Biochemist: Our target is a thioredoxin family protein from Archaea, and our binder is a nanobody. The surface it covers is mostly helical, with one loop residue, and mixes greasy side chains with charged ones. Here are the sequences, both numbered straight along the chain.
Target: MISKPTIHVLLKEEEKTCAKCCKTRNVIERLFTSIPEFQDKIEISYEDVYSEETIKQYGDLIPPVIIIEDRILTEGHVPIMKKLAIDLYNLIES
Starting binder: EVQLVESGGGLVQAGGSLRLSCVASGIILDDEITAWYRQPPGNERDWVATIFDDLPFYADSVKGRFTVSRDNAKNTLYLQMNSLEPEDTATYYCWDEDYDIWGQGTLVTVSS

Folding the sequences together gives this model.
Amino acid sequence: MISKPTIHVLLKEEEKTCAKCCKTRNVIERLFTSIPEFQDKIEISYEDVYSEETIKQYGDLIPPVIIIEDRILTEGHVPIMKKLAIDLYNLIES
Amino acid sequence: EVQLVESGGGLVQAGGSLRLSCVASGIILDDEITAWYRQPPGNERDWVATIFDDLPFYADSVKGRFTVSRDNAKNTLYLQMNSLEPEDTATYYCWDEDYDIWGQGTLVTVSS
């Protein structure tokens, strides 16, 4: 049985102090709501970018951060919905 | 005024095929996430297929039998339905994500 791949979304815990974090969560939620296949085949893990665990695992990164299979996809920028969709499509098609 | 209008529904025997159309006005579908949903009689509305930037996505129950596509010149979304089964009987709706708007639906009845 193949487990679902996980995307890690690193945001500030107090998202209201991070406009790009709020926008990033919105982009991801819109995409996964409109393409339910992503919900079925991809796990999303929202994590505090500044937590001790996150820093130990990934280092000091600039939020928002999206990580797929331990590779940083975006850092410090709101993801472009179309490009994220292509990346997630490729993730589930292989 | 943004509007989606479905057509192409009807009565078909099991194993048959139908193509549904969804014509959009007041919105250009090219950059949109658009989808087909269906509501079987007495049941909730279920996701069928989504298309975004020509990438198609399908519910497991229809994968391999249904094809979603878009004709940008006609601003029309299509759903080609092959190998139809009685369980495909439903009212089919098209949906646009950005405007959160639905068409009025088109009824598909698959007889055994």

Structural biologist: Nothing here is measured: the structures are computed, and each effect we discuss comes from how a structure prediction model rates the interface. Whether any design really binds is unknown.

In the starting model, the second binding loop, CDR2, does most of the work. Phe52 lies against the target's Leu31, Met81, Lys82 and Ala85; Leu55 against Ile86 and Tyr89; Phe57 against Ile35, Glu37, Phe38 and Tyr89. Thr50 hydrogen-bonds to the backbone of Ser34. In CDR3, Glu97 and Asp98 form salt bridges with Arg30.

Biochemist: Start in CDR2, with Leu55 to Met plus Phe57 to Trp. How does this variant stack up against the starting design on predicted binding?

Structural biologist: Far behind it, so the start stays. The model no longer settles on a way to dock, leaving no new contacts to read. Both replacements are still greasy, so perhaps size and shape matter here too.

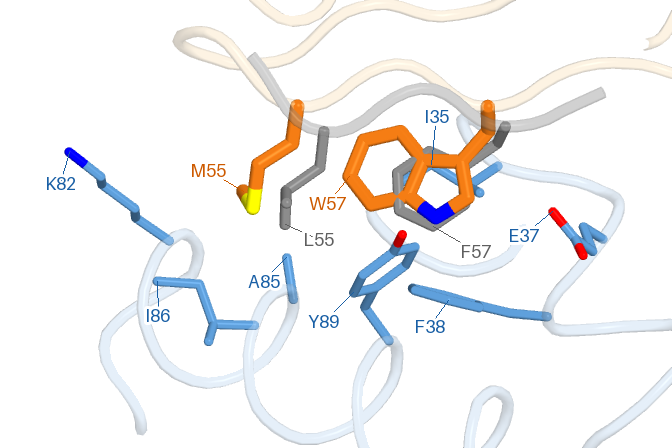
Leu55 to Met and Phe57 to Trp, with the old side chains in gray, the new ones in orange and the target's Ile35, Glu37, Phe38, Lys82, Ala85, Ile86 and Tyr89 in blue. In every panel, a dashed line is a polar contact in that particular model; some don't hold up in repeat predictions, and the text doesn't count them.

Biochemist: Does changing Leu55 to Ala and Phe57 to Asp leave predicted binding unchanged?

Structural biologist: No, it drops sharply, and the start is kept. Again there is no trustworthy pose. Ala offers less greasy surface to Ile86 and Tyr89, and Asp puts a charge where an aromatic ring met Ile35 and Phe38; either could hurt.

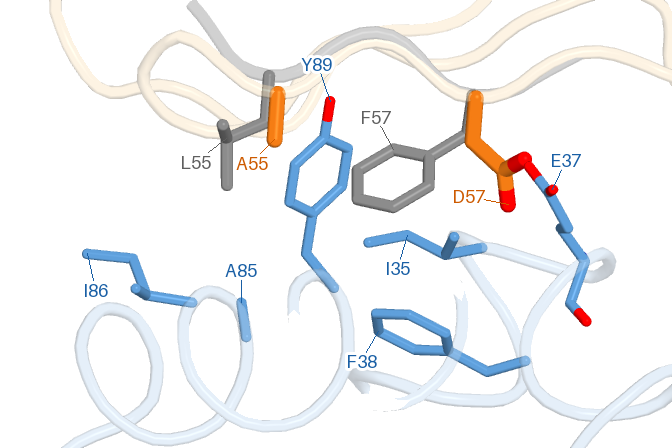
Leu55 to Ala and Phe57 to Asp, laid onto the earlier design's pose, near the target's Ile35, Glu37, Phe38, Ala85, Ile86 and Tyr89.

Biochemist: Good or bad for predicted binding: Thr50 to Ile with Phe57 to Val?

Structural biologist: Bad, by a large margin; we stay with the start. The docking can't be relied on. Ile's side chain can't make Thr50's hydrogen bond to Ser34, and Val is smaller than Phe and has no ring. The pair doesn't show which matters more.

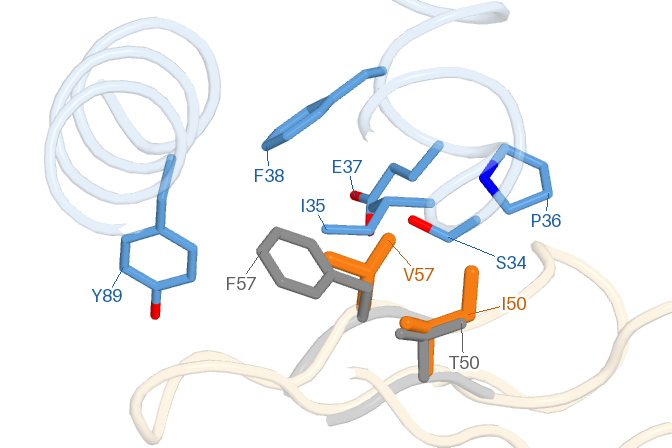
Thr50 to Ile and Phe57 to Val, laid onto the earlier design's pose, near the target's Ser34, Ile35, Pro36, Glu37, Phe38 and Tyr89.

Biochemist: Ile33, in CDR1, rests against the target's Ser34. What is predicted to happen to binding if we go with Ile33 to Leu and Leu55 to Glu?

Structural biologist: It gets much weaker, and the start remains the best design so far. No dependable pose comes back. Ile to Leu is a mild swap, while Glu brings a charge to the greasy contact with Ile86 and Tyr89, so Glu is the likelier problem, though the pair can't prove it.

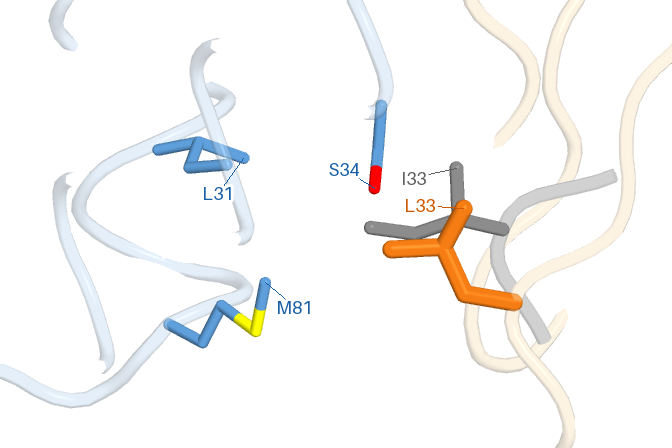
Ile33 to Leu, near the target's Leu31, Ser34 and Met81.

Biochemist: Now a single change, Leu55 to Pro. Categorise it: predicted to be affinity-enhancing, affinity-reducing or affinity-neutral?

Structural biologist: Affinity-reducing, strongly, so it isn't carried forward. This time the loss belongs to position 55 alone. The complex has no settled pose, and Pro's rigidity may disturb the loop.

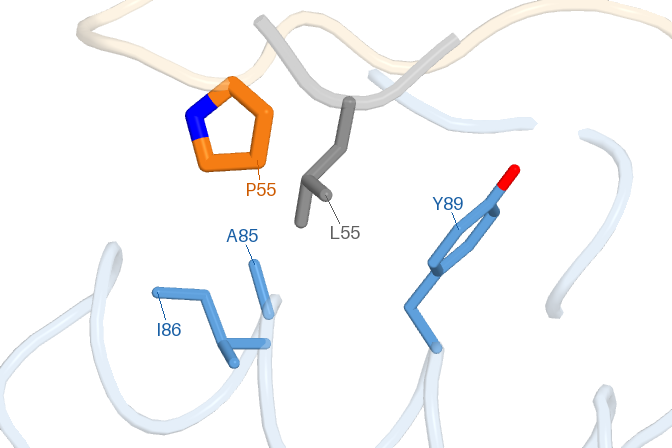
Leu55 to Pro, near the target's Ala85, Ile86 and Tyr89.

Biochemist: How does the variant with Phe52 to Asp and Leu55 to Ala compare with the best design so far on predicted binding?

Structural biologist: It falls far behind, and the start stands. The model finds no convincing pose. The pair removes two greasy side chains, and Asp is a poor substitute for a ring lying against Leu31, Met81 and Ala85.

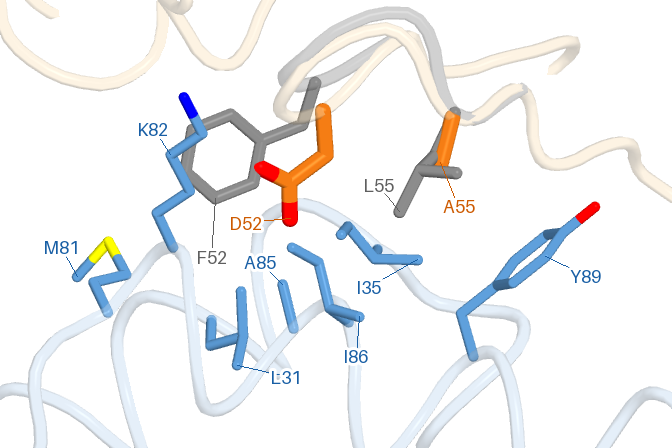
Phe52 to Asp and Leu55 to Ala, laid onto the earlier design's pose, near the target's Leu31, Ile35, Met81, Lys82, Ala85, Ile86 and Tyr89.

Biochemist: Asp30, in CDR1, has no steady contact with the target. Does Asp30 to Glu leave predicted binding unchanged?

Structural biologist: No, it goes up, and this becomes the best design so far. Glu30 keeps the negative charge on a longer side chain and just reaches the target's Lys82. Opposite charges may help, but the contact is slight.

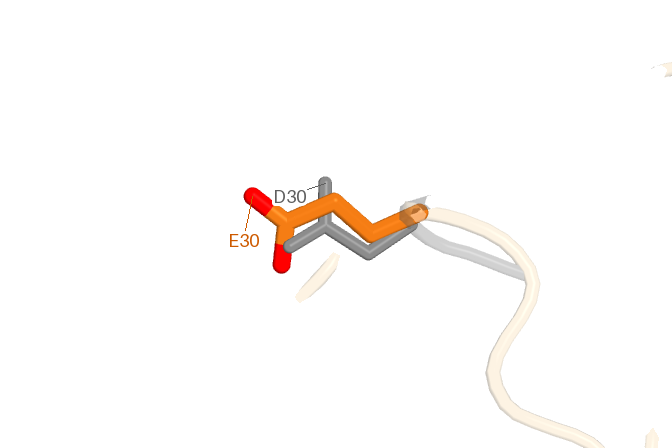
Asp30 to Glu, with no target residue close enough to be drawn.

Biochemist: With Glu30 in place, is Phe52 to Val plus Phe57 to Arg good or bad for predicted binding?

Structural biologist: Bad, and heavily so; the Glu30 design stays. The pose is lost. Two aromatic rings go at once, and Arg brings a charge to the spot beside Ile35 and Phe38.

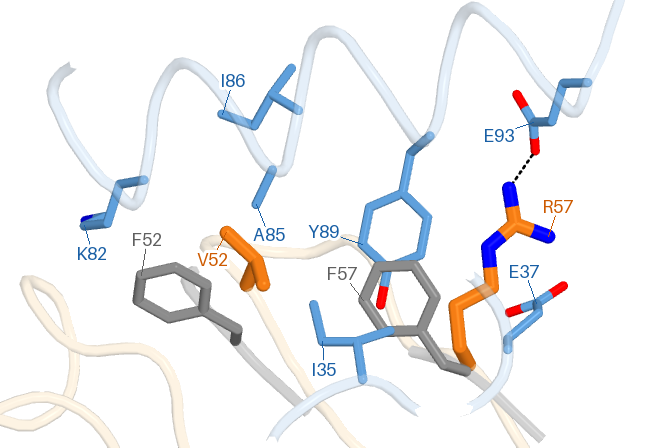
Phe52 to Val and Phe57 to Arg, near the target's Ile35, Glu37, Lys82, Ala85, Ile86, Tyr89 and Glu93.

Biochemist: What would you expect binding to do with Leu55 to Trp and Phe57 to Gly?

Structural biologist: The prediction is much weaker binding, so the best design doesn't change. There is no reliable docking to inspect. Gly has no side chain to replace Phe57's contacts, and a large Trp next door evidently doesn't make up for that.

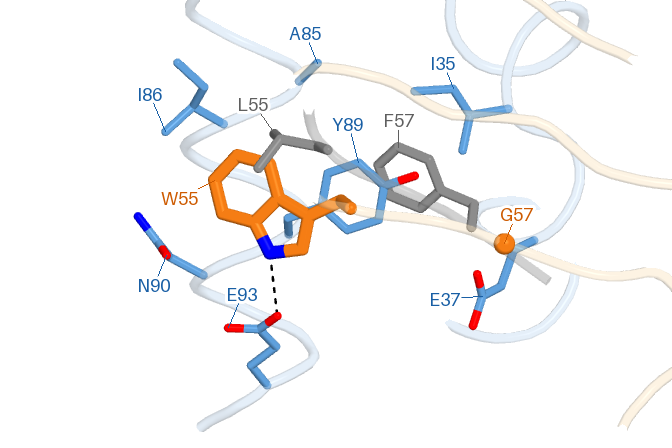
Leu55 to Trp and Phe57 to Gly, near the target's Ile35, Glu37, Ala85, Ile86, Tyr89, Asn90 and Glu93.

Biochemist: Tyr58's backbone hydrogen-bonds to the target's Glu37. Categorise Thr50 to Asn with Tyr58 to His: enhancing, reducing or neutral for predicted affinity?

Structural biologist: Strongly affinity-reducing, and not kept. Here the pose is readable. Asn50 still hydrogen-bonds to Ser34's backbone and touches Ile35, but His58 loses the backbone bond and only grazes Glu37. Binder Asp60 also comes near the target's Asp40, two like charges. Those shifts may contribute, but they look small for so large a drop.

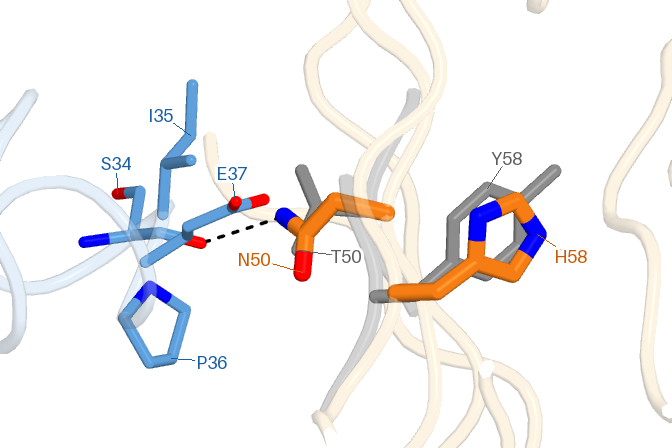
Thr50 to Asn and Tyr58 to His, near the target's Ser34, Ile35, Pro36 and Glu37.

Biochemist: How does Phe57 to His with Glu97 to Asp stack up against the running best on predicted binding?

Structural biologist: Far behind it, so the Glu30 design holds. No pose can be trusted. His is aromatic but more polar than Phe, which may suit Ile35 and Phe38 less well. Asp keeps Glu97's charge on a shorter side chain.

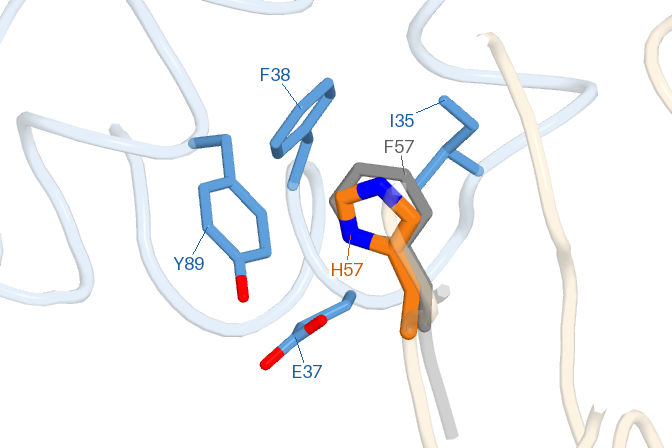
Phe57 to His, near the target's Ile35, Glu37, Phe38 and Tyr89.

Biochemist: Does changing Glu32 to Arg, in CDR1, and Phe52 to Leu leave predicted binding unchanged?

Structural biologist: No, it improves, and both changes are carried forward. Arg32, like Glu32, has no steady contact. Leu52 keeps Met81 and Lys82 but gives up Leu31 and Ala85. Elsewhere, Asp54 gains a salt bridge with Lys82, while Asp98 loses its own with Arg30. Perhaps a smaller greasy side chain suits this spot, but the credit can't be divided.

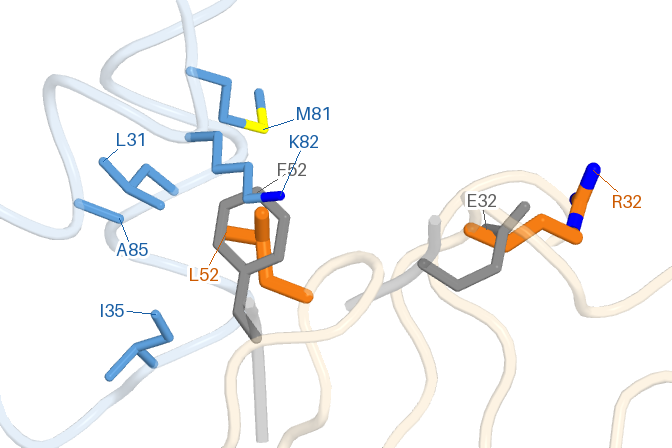
Glu32 to Arg and Phe52 to Leu, near the target's Leu31, Ile35, Met81, Lys82 and Ala85.

Biochemist: Good or bad for predicted binding: Tyr58 to Trp together with Glu97 to Ile?

Structural biologist: Bad, by a wide margin, and it's dropped. The whole binder shifts. Ile97 can't form Glu97's salt bridge with Arg30, though its backbone hydrogen-bonds there and its side chain meets Ser34 and Met81. Trp58 has no steady contact. Losing the charge pair is a plausible cause.

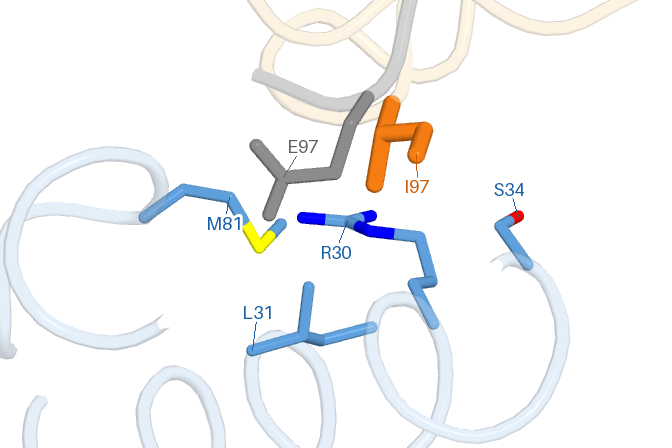
Glu97 to Ile, with the old binder laid onto the new pose, near the target's Arg30, Leu31, Ser34 and Met81.

Biochemist: Pro56 sits in CDR2 without touching the target. What is predicted for binding with Pro56 to Thr and Glu97 to Asp?

Structural biologist: It gets weaker, so the best design stays put. Thr56 makes no contact either. Asp97 keeps the salt bridge with Arg30 and adds a hydrogen bond to Ser34, yet Leu52 loses Met81. The shorter acid may be less suitable, but the contacts don't settle it.

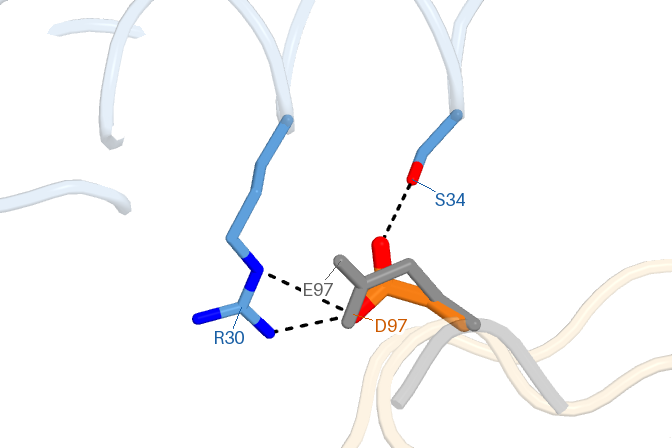
Glu97 to Asp, near the target's Arg30 and Ser34.

Biochemist: Categorise Leu52 to Trp plus Phe57 to Trp by predicted affinity: enhancing, reducing or neutral?

Structural biologist: Reducing, and severely; it isn't kept. The docking is unresolved. Two bulky side chains may be more than this surface accommodates.

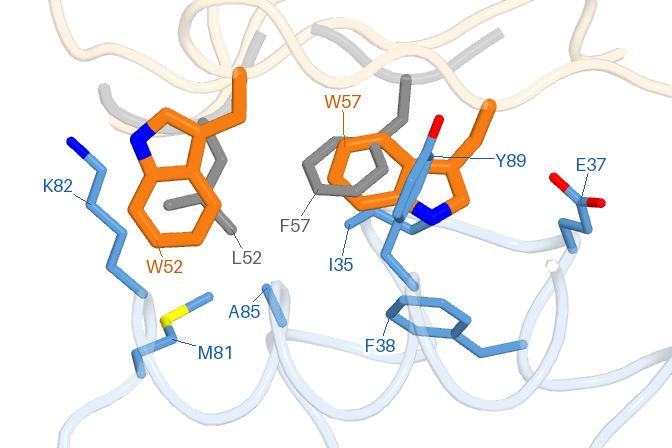
Leu52 to Trp and Phe57 to Trp, near the target's Ile35, Glu37, Phe38, Met81, Lys82, Ala85 and Tyr89.

Biochemist: And Leu52 to Trp alone: how does it compare with the best design so far on predicted binding?

Structural biologist: Far behind, so Leu52 remains. Trp52 touches Met81, Lys82 and also Ala85, but Asp54 loses its salt bridge with Lys82. Its bulk may cost more than the extra contact returns. This change is damaging by itself, with Phe57 intact.

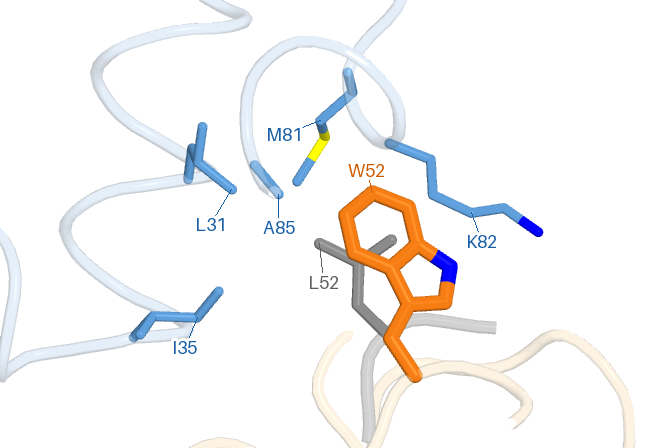
Leu52 to Trp, near the target's Leu31, Ile35, Met81, Lys82 and Ala85.

Biochemist: Does Leu55 to Tyr leave predicted binding unchanged?

Structural biologist: Yes, roughly, so Leu55 is retained. Tyr55 meets the same Lys82 and Ile86. Asp53 and Asp54 lose their salt bridges with Lys82, while the backbones of Tyr58 and Asp60 gain hydrogen bonds to Tyr89 and Glu37. Gains and losses may cancel.

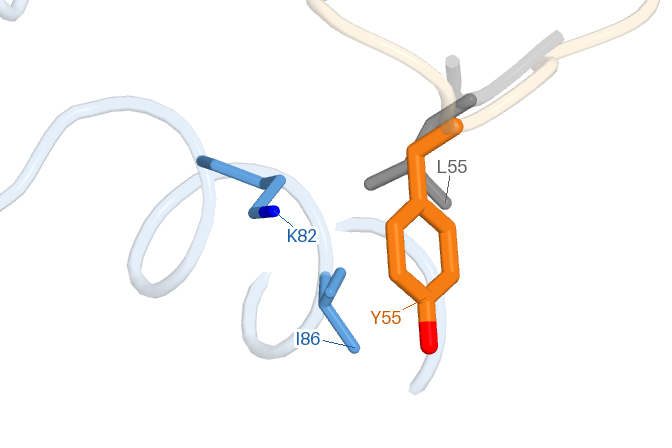
Leu55 to Tyr, near the target's Lys82 and Ile86.

Biochemist: Is Pro56 to Thr with Asp98 to Arg, in CDR3, good or bad for predicted binding?

Structural biologist: Good: it's ahead, and both changes are kept. Yet neither position has a steady target contact before or after, and Thr50 even loses its touch on Ser34. The contacts don't explain the gain.

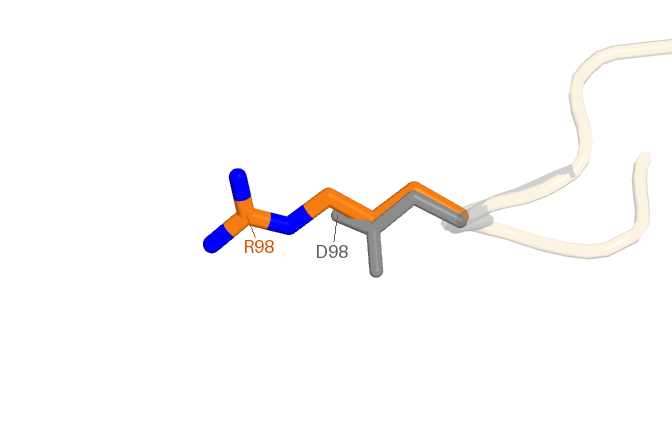
Asp98 to Arg, with no target residue close enough to be drawn.

Biochemist: So that variant is the overall best, carrying Glu30, Arg32, Leu52, Thr56 and Arg98.
Final binder: EVQLVESGGGLVQAGGSLRLSCVASGIILEDRITAWYRQPPGNERDWVATILDDLTFYADSVKGRFTVSRDNAKNTLYLQMNSLEPEDTATYYCWDERYDIWGQGTLVTVSS

Structural biologist: Yes, and it's predicted to be far better than the start, with a confident modelled interface.

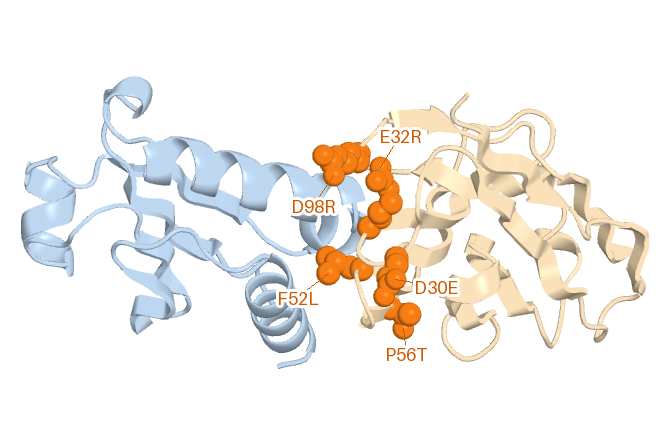
The whole final complex, with the target in pale blue, the binder in pale orange and the side chains that differ from the start as orange spheres.

Biochemist: What does this target want from a binder?

Structural biologist: The predictions favor a greasy CDR2 with acids around it. At 57, keep Phe beside Ile35 and Tyr89: every replacement fell far behind, though always alongside another change. At 52, Leu is favored against Met81 and Lys82, and Trp is to be avoided; Asp and Val failed only in pairs. At 55, Leu or Tyr serves against Ile86, while Pro is harmful; Ala, Glu, Met and Trp also did badly, but never alone.

Biochemist: And the polar positions?

Structural biologist: Keep Thr50 for its hydrogen bond to Ser34's backbone and Glu97 for its salt bridge with Arg30, though their replacements were tested only in pairs. Asp53 and Asp54 suit Lys82 in the final model, and Glu is favored over Asp at 30. Arg32 and Arg98 came with other changes, so their own value remains open.